# Designing a minibinder against a bacterial cell division protein

Our target was a bacterial cell division protein, with this sequence: MARKNEYGDIKEAEKVNTVLSDTTSFNGIMKFKTSLKINGKFNGEIISEGFLIVGERATVKANIKADSVVIAGEVKGNVEARERLELLSTGKLYGNIKTKKLKMADGVIFEGKCEMIRPDMDKQVDRSGILSTSSNSIGVV

Our starting point was a 76-residue minibinder: PNFSFPLNLVNLTPEKARAQERDFDAAMRRAMREAARENGGEGELTEEEREFFRQQRAFFMEVLEAQLRQNAEAQS

Backbone model:
């Protein structure tokens, strides 16, 4: 069964309430780990372990780091969406992308470079107990 | 005006929200005083500066309230 909506496919996206009116603005660093939607102006940096929606009326001048990002408005800055980045047809992104999965609808404006994150199971996971390289013991883990 | 606030919504509780509101208001008062001082003579904010700070506080309160609401819904 496919879960489809314009904010991604997860229940957390359906819980997102409008965070910003289109007449508000903020300068700063915003950290969160849940789901948020921005409809106003934001300048600075966004750091999240959750889901960010940039609404159609939003203008975001920020570097964004999150697990998942949906862009329907305008973003100027670099976007690292570790799991998924989706640009809706009204979306505009001026900056570089780093993500595992990327979707761009028709009509998107994108100007920048895209780097895809590769899963690296044997280099980034140490629970397997298999060490294929002899890193020195000074690098305490 | 020069204003930037580190807004932390991670695991936000009503107590943390009140603490951040106090910190935000103090930071904004400082930024407003500095902006007024830079205007010289009378040392007052321009109408554009007043609107800028109004919009900053509106954002801050709106996102704090929305995050607290999300947290309450997630617990039900």
């Amino acid at each position: 069964m496919a879960r489809k909506n314009e904010y991604g496919d997860i229940k957390e996206a359906e819980k997102v309430n409008t965070v910003l009116s289109d007449t508000t603005s903020f300068n700063g660093i915003m950290k969160f780990k849940t789901s948020l939607k921005i409809n106003g102006k934001f300048n600075g940096e966004i750091i999240s372990e959750g889901f960010l929606i940039v609404g159609e009326r939003a203008t975001v001048k920020a570097n964004i780091k999150a697990d998942s990002v949906v862009i329907a408005g305008e973003v100027k800055g670099n976007v690292e969406a570790r799991e998924r980045l989706e640009l809706l047809s009204t979306g505009k992104l001026y900056g570089n992308i780093k993500t595992k999965k990327l979707k761009m609808a028709d009509g998107v404006i994108f100007e920048g470079k895209c780097e895809m994150i590769r899963p690296d199971m044997d280099k980034q996971v140490d629970r397997s107990g298999i060490l294929s390289t002899s890193s020195n013991s000074i690098g305490v883990v | 005006p020069n204003f930037s606030f580190p807004l932390n919504l991670v695991n936000l509780t009503p107590e943390k929200a009140r603490a951040q509101e106090r910190d935000f208001d103090a930071a904004m008062r400082r930024a407003m005083r500095e902006a007024a001082r830079e205007n010289g003579g009378e040392g007052e904010l321009t109408e554009e500066e007043r609107e800028f700070f109004r919009q900053q506080r509106a954002f801050f309160m709106e996102v704090l309230e929305a995050q607290l609401r999300q947290n309450a819904e997630a617990q039900s």

Let's begin with the site, a stretch of target strands and loops running roughly from N17 to F42. The binder's first strand, around F5 and L7, paired with the target backbone at N27, I29 and K31. Its second helix lay alongside, with F59 against a largely hydrophobic target patch that included L20, F26, M30 and F42.

All structures here were computed rather than measured, as was every verdict on whether a mutation strengthened binding, weakened it or left it alone. Each mutant was built from the best design so far, the incumbent, and replaced it only by outperforming it.

## 1. F to H at position 3

With F to H at position 3, the modelled interaction got weaker. Both side chains only grazed the target's N27 from a binder loop, so the local contacts explained little. Farther away, binder Q56 and E62 lost hydrogen bonds to the side chains of target S25 and S21, and Q56 stopped resting on N27. The starting design remained the incumbent.

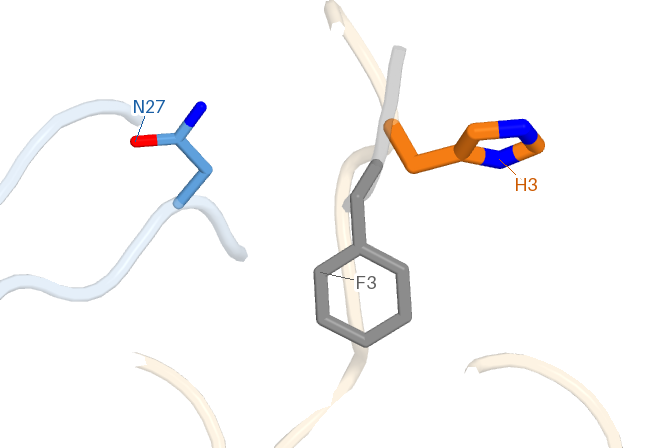
F to H at position 3 near target N27, with the old side chain in gray, the new one in orange and target residues in blue. Each close-up shows one of several predicted models, with close polar atoms joined by dashes; a bond that most other predictions lack is treated as absent in the text.

## 2. S to L at position 4, Q to L at position 70

This mutant combined S to L at position 4 with Q to L at position 70, and it underperformed badly in silico. Binder S4 had brushed target N27 and G28, while Q70, on the second helix, had brushed N17. With greasy leucines replacing these polar residues, the binder could not be placed reliably. Either mutation might have been responsible.

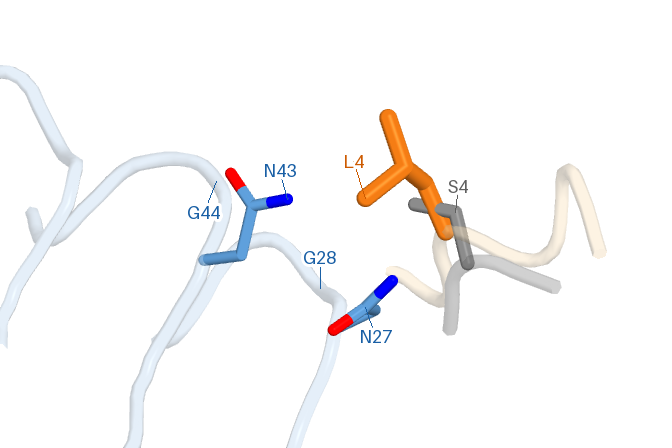
S to L at position 4, with target N27, G28, N43 and G44.

## 3. N to D at position 8, V to A at position 10

Together, N to D at position 8 and V to A at position 10 left predicted affinity about the same. Binder residue 8 skimmed the target's K31 before and after. Valine had leaned on target K31, F32 and K33, whereas the shorter alanine reached only K33. Perhaps that packing mattered little, or perhaps the new negative charge offset its loss. The incumbent stayed.

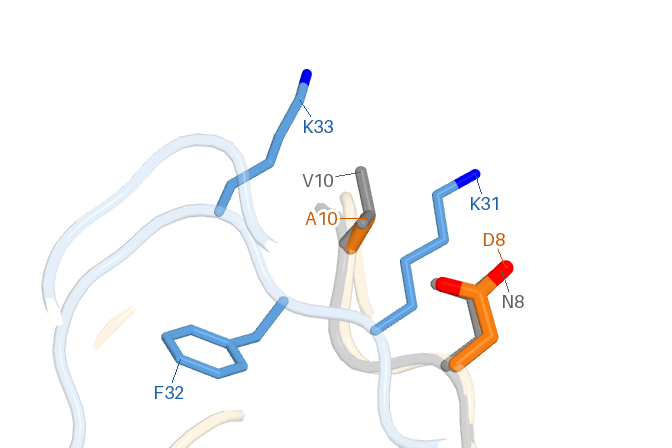
N to D at position 8 and V to A at position 10, with target K31, F32 and K33.

## 4. F to L at position 3, Q to W at position 55

Pairing F to L at position 3 with Q to W at position 55 was expected to reduce affinity. On the second helix, Q55 had rested on target T24 and hydrogen-bonded to S25; the bulky tryptophan found no steady partner. The whole binder adopted a different pose, with L3 leaving target N27 and pairing its backbone with M116. We could not assign that shift to either mutation alone.

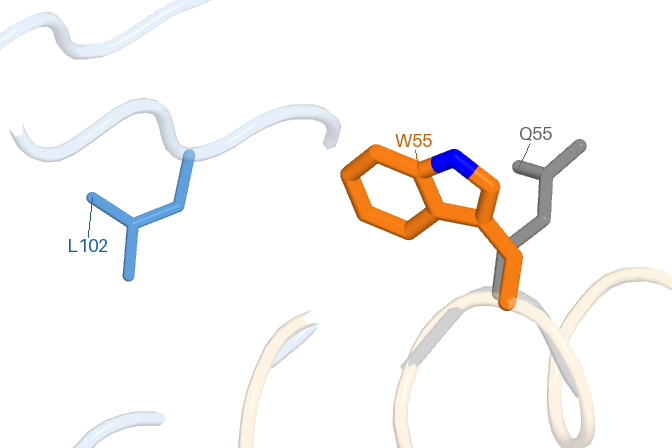
Q to W at position 55 near target L102, with the old binder laid onto the new pose.

## 5. V to D at position 10, N to D at position 11

With V to D at position 10 and N to D at position 11, the modelled interaction got stronger. Notice that this binder loop faced target lysines. D10 kept valine's packing on K31, F32 and K33, and added a salt bridge to K31 and a hydrogen bond to the K33 backbone. D11 formed a salt bridge with K33, which asparagine had hardly reached.

Elsewhere, binder N8 settled against target K31, while Q56 lost its bond to the S25 side chain. Complementary charge was the likely benefit, though neither aspartate was tested alone. Both were carried forward in the new incumbent.

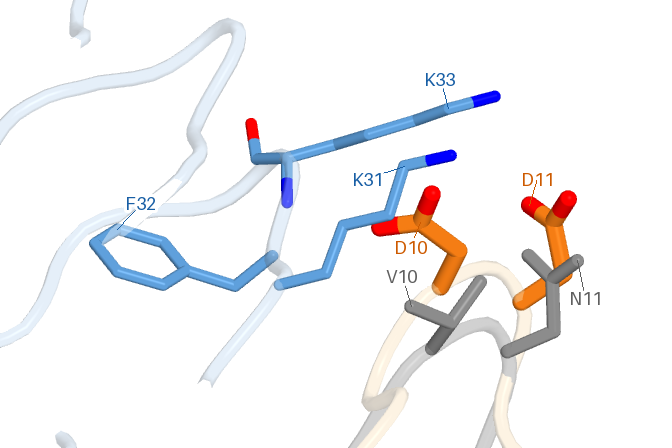
V to D at position 10 and N to D at position 11, with target K31, F32 and K33.

## 6. E to R at position 62

E to R at position 62 was expected to hurt a great deal. From the second helix, the glutamate had hydrogen-bonded to both the backbone and side chain of target S21. With arginine, no trustworthy pose emerged. A carboxylate accepts hydrogen bonds, whereas arginine's longer, positive side chain donates them, so this spot probably needed an acceptor.

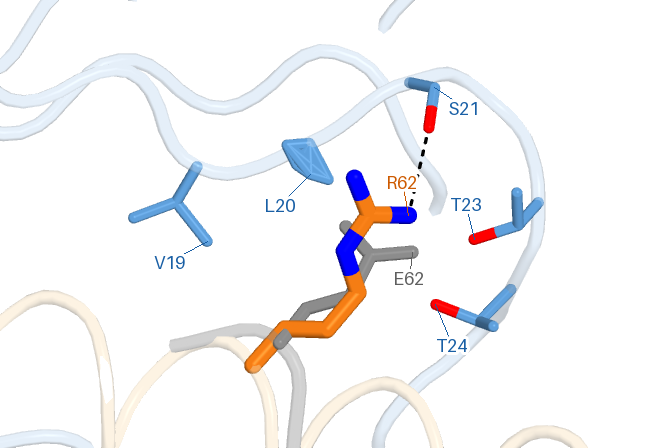
E to R at position 62, with target V19, L20, S21, T23 and T24.

## 7. N to W at position 8

The mutant carrying N to W at position 8 underperformed in silico. Both asparagine and tryptophan lay against the target's K31 from the binder strand, so the contacts did not explain the decline. The larger ring was not kept.

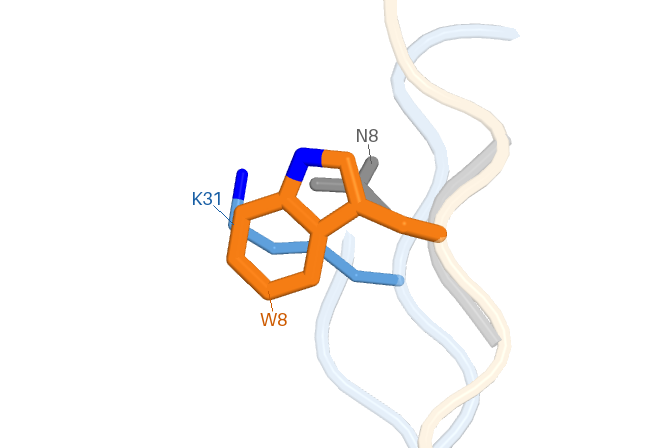
N to W at position 8, with target K31.

## 8. L to M at position 9, F to H at position 52

Combining L to M at position 9 with F to H at position 52 was expected to reduce affinity sharply. Just past the binder strand, L9 had nestled against target M30 and F32 while pairing its backbone with K31. F52, on the second helix, had covered target N27. The mutant had no dependable pose. Methionine is more flexible than leucine and histidine more polar than phenylalanine, but their effects could not be separated.

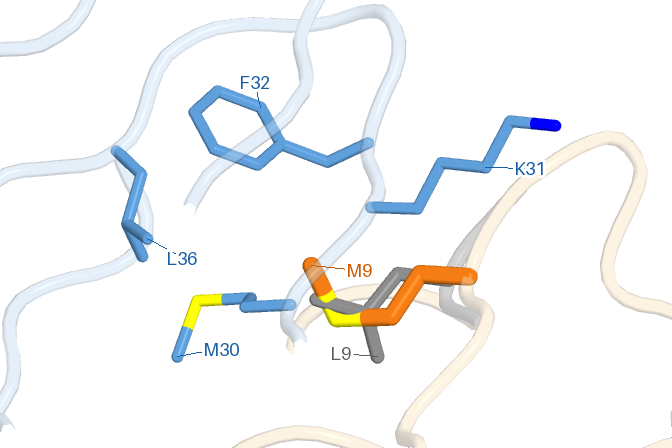
L to M at position 9, with target M30, K31, F32 and L36.

## 9. L to N at position 9

After L to N at position 9, the modelled interaction got much weaker. Asparagine preserved the backbone bond to target K31 but gave up the packing on M30 and F32. Binder D10, Q55 and Q67 gained hydrogen bonds to the target backbone, although Q67 lost its bond to T18. Since asparagine is close to leucine in size but polar, we could infer that backbone pairing was not enough and the hydrophobic contact mattered.

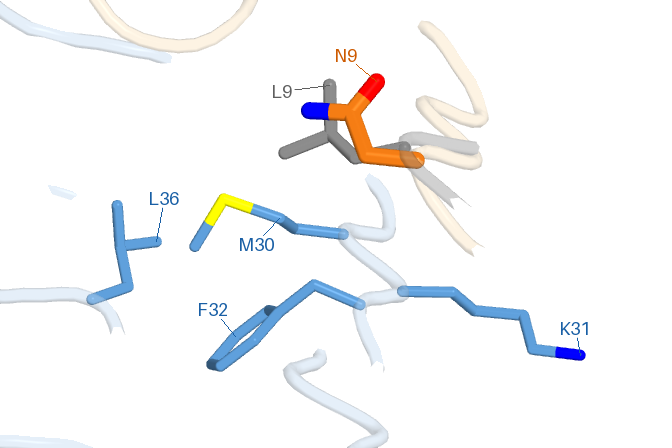
L to N at position 9, with target M30, K31, F32 and L36.

## 10. A to G at position 66

A to G at position 66 was expected to enhance affinity. On the second helix, alanine had pressed against target T18; glycine instead hydrogen-bonded to T18 through its backbone. Neighbouring Q67 also gained a backbone bond to T18, along with a bond to the backbone of target S35, and binder Q55 packed on T24.

Glycine usually costs a helix some stability, but here removing a methyl group seemed to let the target loop approach the binder backbone. This mutant became the incumbent, adding G66 to D10 and D11.

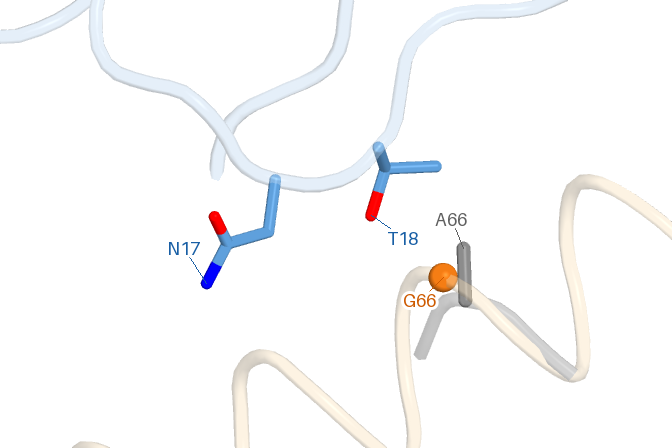
A to G at position 66, with target N17 and T18.

## 11. L to P at position 7, N to Q at position 8

With L to P at position 7 and N to Q at position 8, the mutant fell far behind the incumbent in silico. Binder L7 had packed on target F26 and M30 and paired with the backbone of I29 and K31, while N8 had rested on K31. Now the complex could not be modelled with confidence. Proline lacks the backbone NH used in strand pairing, making it the likelier cause, though it was not tested alone.

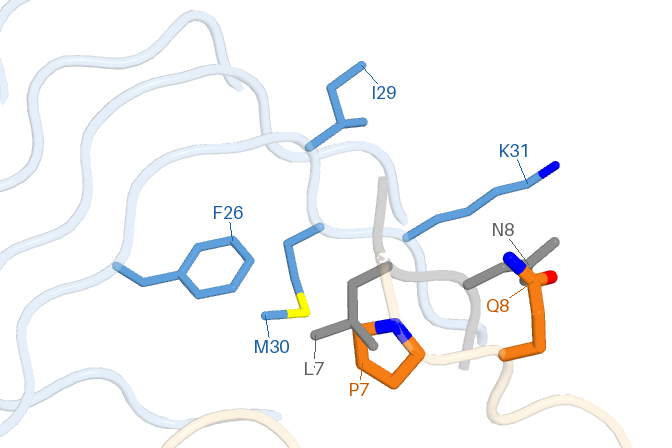
L to P at position 7 and N to Q at position 8, with target F26, I29, M30 and K31.

## 12. A to G at position 58, G to D at position 66

Introducing A to G at position 58 alongside G to D at position 66 was expected to hurt considerably. Binder residue 58 barely reached target T24 in either form. D66 packed on target T18 in place of glycine's backbone bond. Binder Q67 and Q70 also lost hydrogen bonds with T18, and N8 came off K31. The aspartate may have crowded the target loop, although the new glycine could also have loosened the helix.

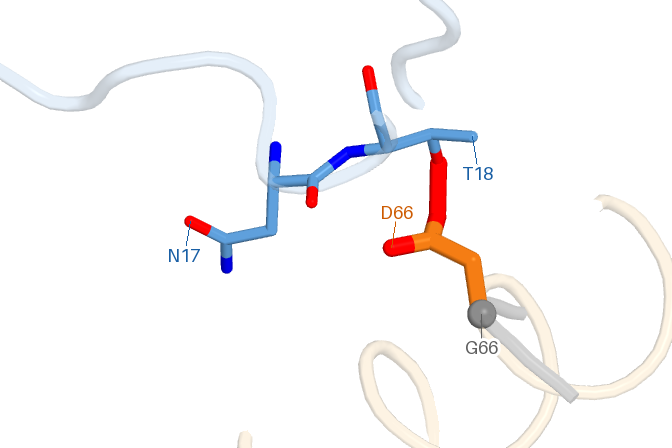
G to D at position 66, with target N17 and T18.

## 13. G to I at position 66

The modelled interaction weakened greatly with G to I at position 66 alone. Isoleucine sat against target T18, and the backbone bonds from binder residues 66 and 67 to T18 disappeared. So did Q67's bond to target S35 and Q55's packing on T24. Alanine, aspartate and isoleucine had now all touched T18 without making glycine's bond, suggesting that a side chain here simply got in the way.

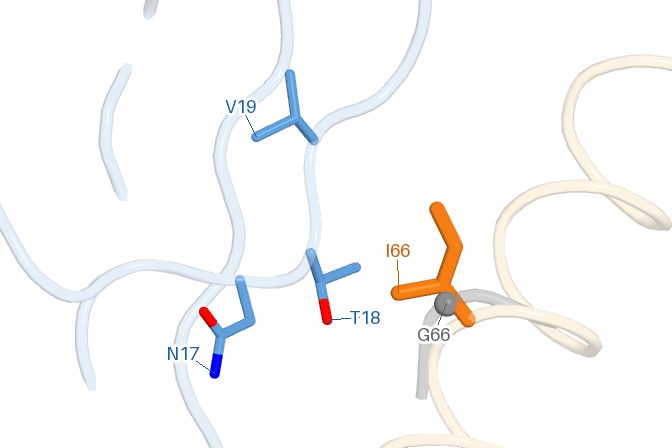
G to I at position 66, with target N17, T18 and V19.

## 14. F to W at position 59

F to W at position 59 was expected to reduce affinity substantially. Phenylalanine had fitted among target L20, T24, S25, F26, M30 and F42. Tryptophan kept most of these neighbours but exchanged L20 for V19, while binder E62 took up contact with L20.

Now consider the binder's strand and adjoining loop: F5 came off target F26, and L7 and L9 came off M30. The larger ring appeared to disrupt the packing of its own neighbours.

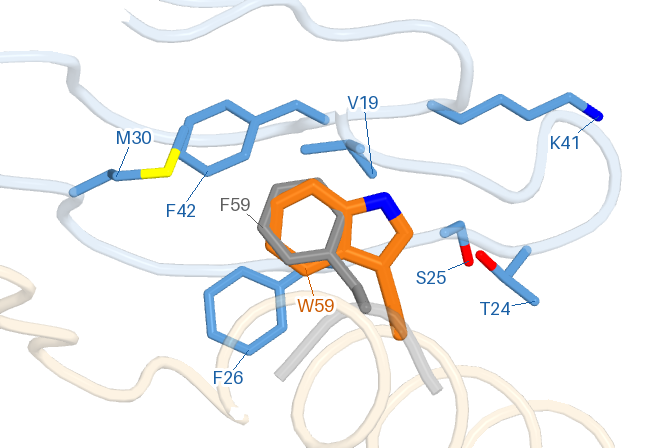
F to W at position 59, with target V19, T24, S25, F26, M30, K41 and F42.

## 15. L to D at position 9

The mutant with L to D at position 9 underperformed by a wide margin in silico, and its placement on the target was uncertain. Leucine had packed on target M30 and F32 and paired with the K31 backbone. Aspartate had suited the lysine-facing positions next door, but here it probably forced a charge against a hydrophobic surface.

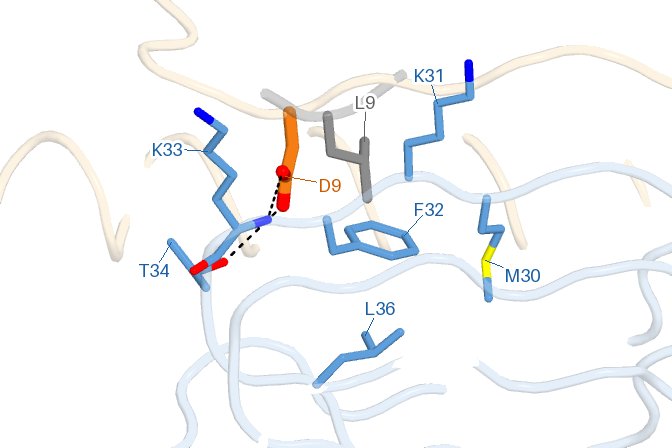
L to D at position 9, with target M30, K31, F32, K33, T34 and L36.

## 16. F to M at position 52, V to F at position 63

Making F to M at position 52 together with V to F at position 63 was expected to hurt severely. On the second helix, F52 had lain over target N27 and V63 against L20. No convincing pose remained. A ring might have overfilled the valine's space, or methionine might have been a poor substitute for the flat face of F52.

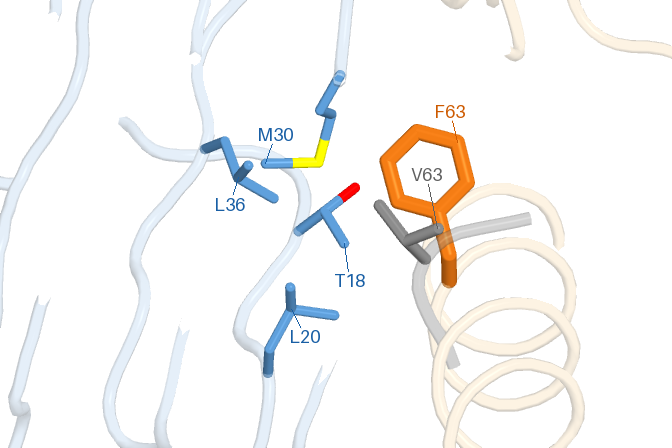
V to F at position 63, with target T18, L20, M30 and L36.

## 17. E to L at position 62, R to E at position 69

With E to L at position 62 and R to E at position 69, the modelled interaction became far weaker, and the pose was unreliable. Binder E62 had hydrogen-bonded to target S21, and R69 to the backbone of N17. Leucine's side chain cannot hydrogen-bond, and glutamate cannot donate as arginine does. The result fitted the need for an acceptor at 62, but either loss could have contributed.

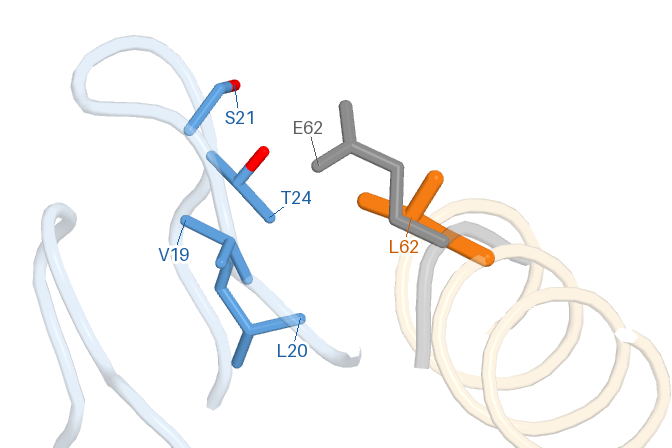
E to L at position 62, with target V19, L20, S21 and T24.

## 18. F to R at position 59, Q to R at position 70

F to R at position 59, combined with Q to R at position 70, was expected to reduce affinity steeply. Binder F59 had occupied the hydrophobic patch, and in the incumbent Q70 hydrogen-bonded to target N17, T18 and S35. The mutant could not be positioned with any certainty. Burying a charge at 59 was a plausible cause, as was disturbing the polar network at 70.

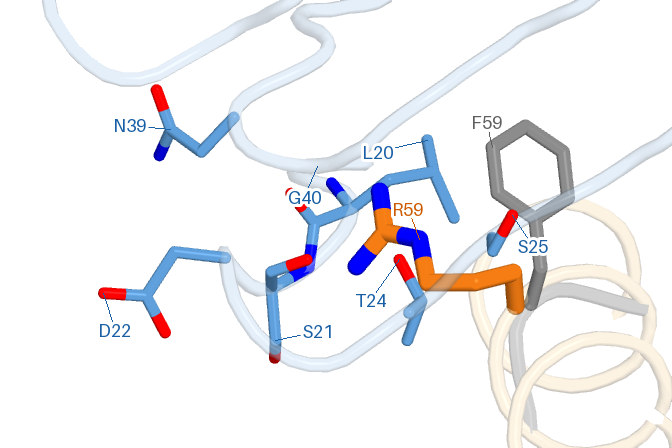
F to R at position 59, with target L20, S21, D22, T24, S25, N39 and G40, and the mutant laid onto the earlier design's pose.

## What this target wanted from a binder

The best design overall was mutant 10: PNFSFPLNLDDLTPEKARAQERDFDAAMRRAMREAARENGGEGELTEEEREFFRQQRAFFMEVLEGQLRQNAEAQS

It carried V to D at position 10, N to D at position 11 and A to G at position 66. It far outperformed the starting design in silico, and its interface was predicted with confidence.

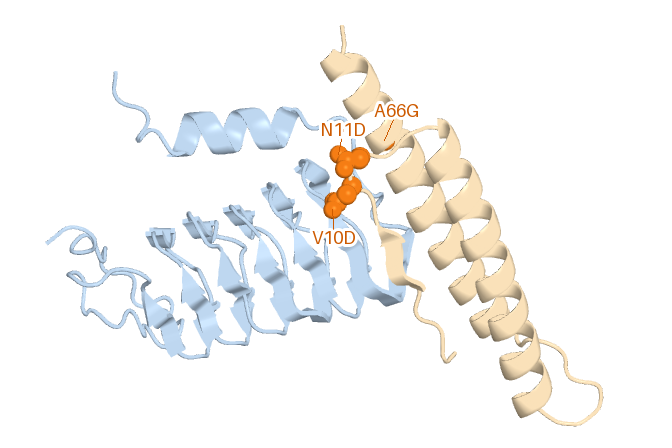
The whole final complex, with the target in pale blue, the binder in pale orange and side chains that differ from the start as orange spheres.

So what should you take away? The predictions favored an unbroken binder strand paired with target N27, I29 and K31, with hydrophobic F5, L7 and L9 covering F26, M30 and F32. At the centre of the helical contact they favored phenylalanine at 59, accompanied by F52, F60 and V63, although those supporting residues were never changed individually.

Around that core, they favored acidic residues at binder positions 10 and 11 near the target's lysines, though only D10's salt bridge persisted in the final model. They also favored glutamate at 62 to hydrogen-bond with target S21, and glycine at 66 to make room for T18. Polar Q55 and Q56 met the target around S25, while Q67, R69, Q70 and E73 formed a network with N17, T18, T34 and S35.

The clearest things to avoid, by these predictions, were a polar or charged residue at binder position 9, tryptophan at 8 or 59, histidine at 3, arginine at 62 and bulk at 66. Proline in the pairing strand and a charge at 59 also looked unfavorable, though each was seen only alongside another mutation.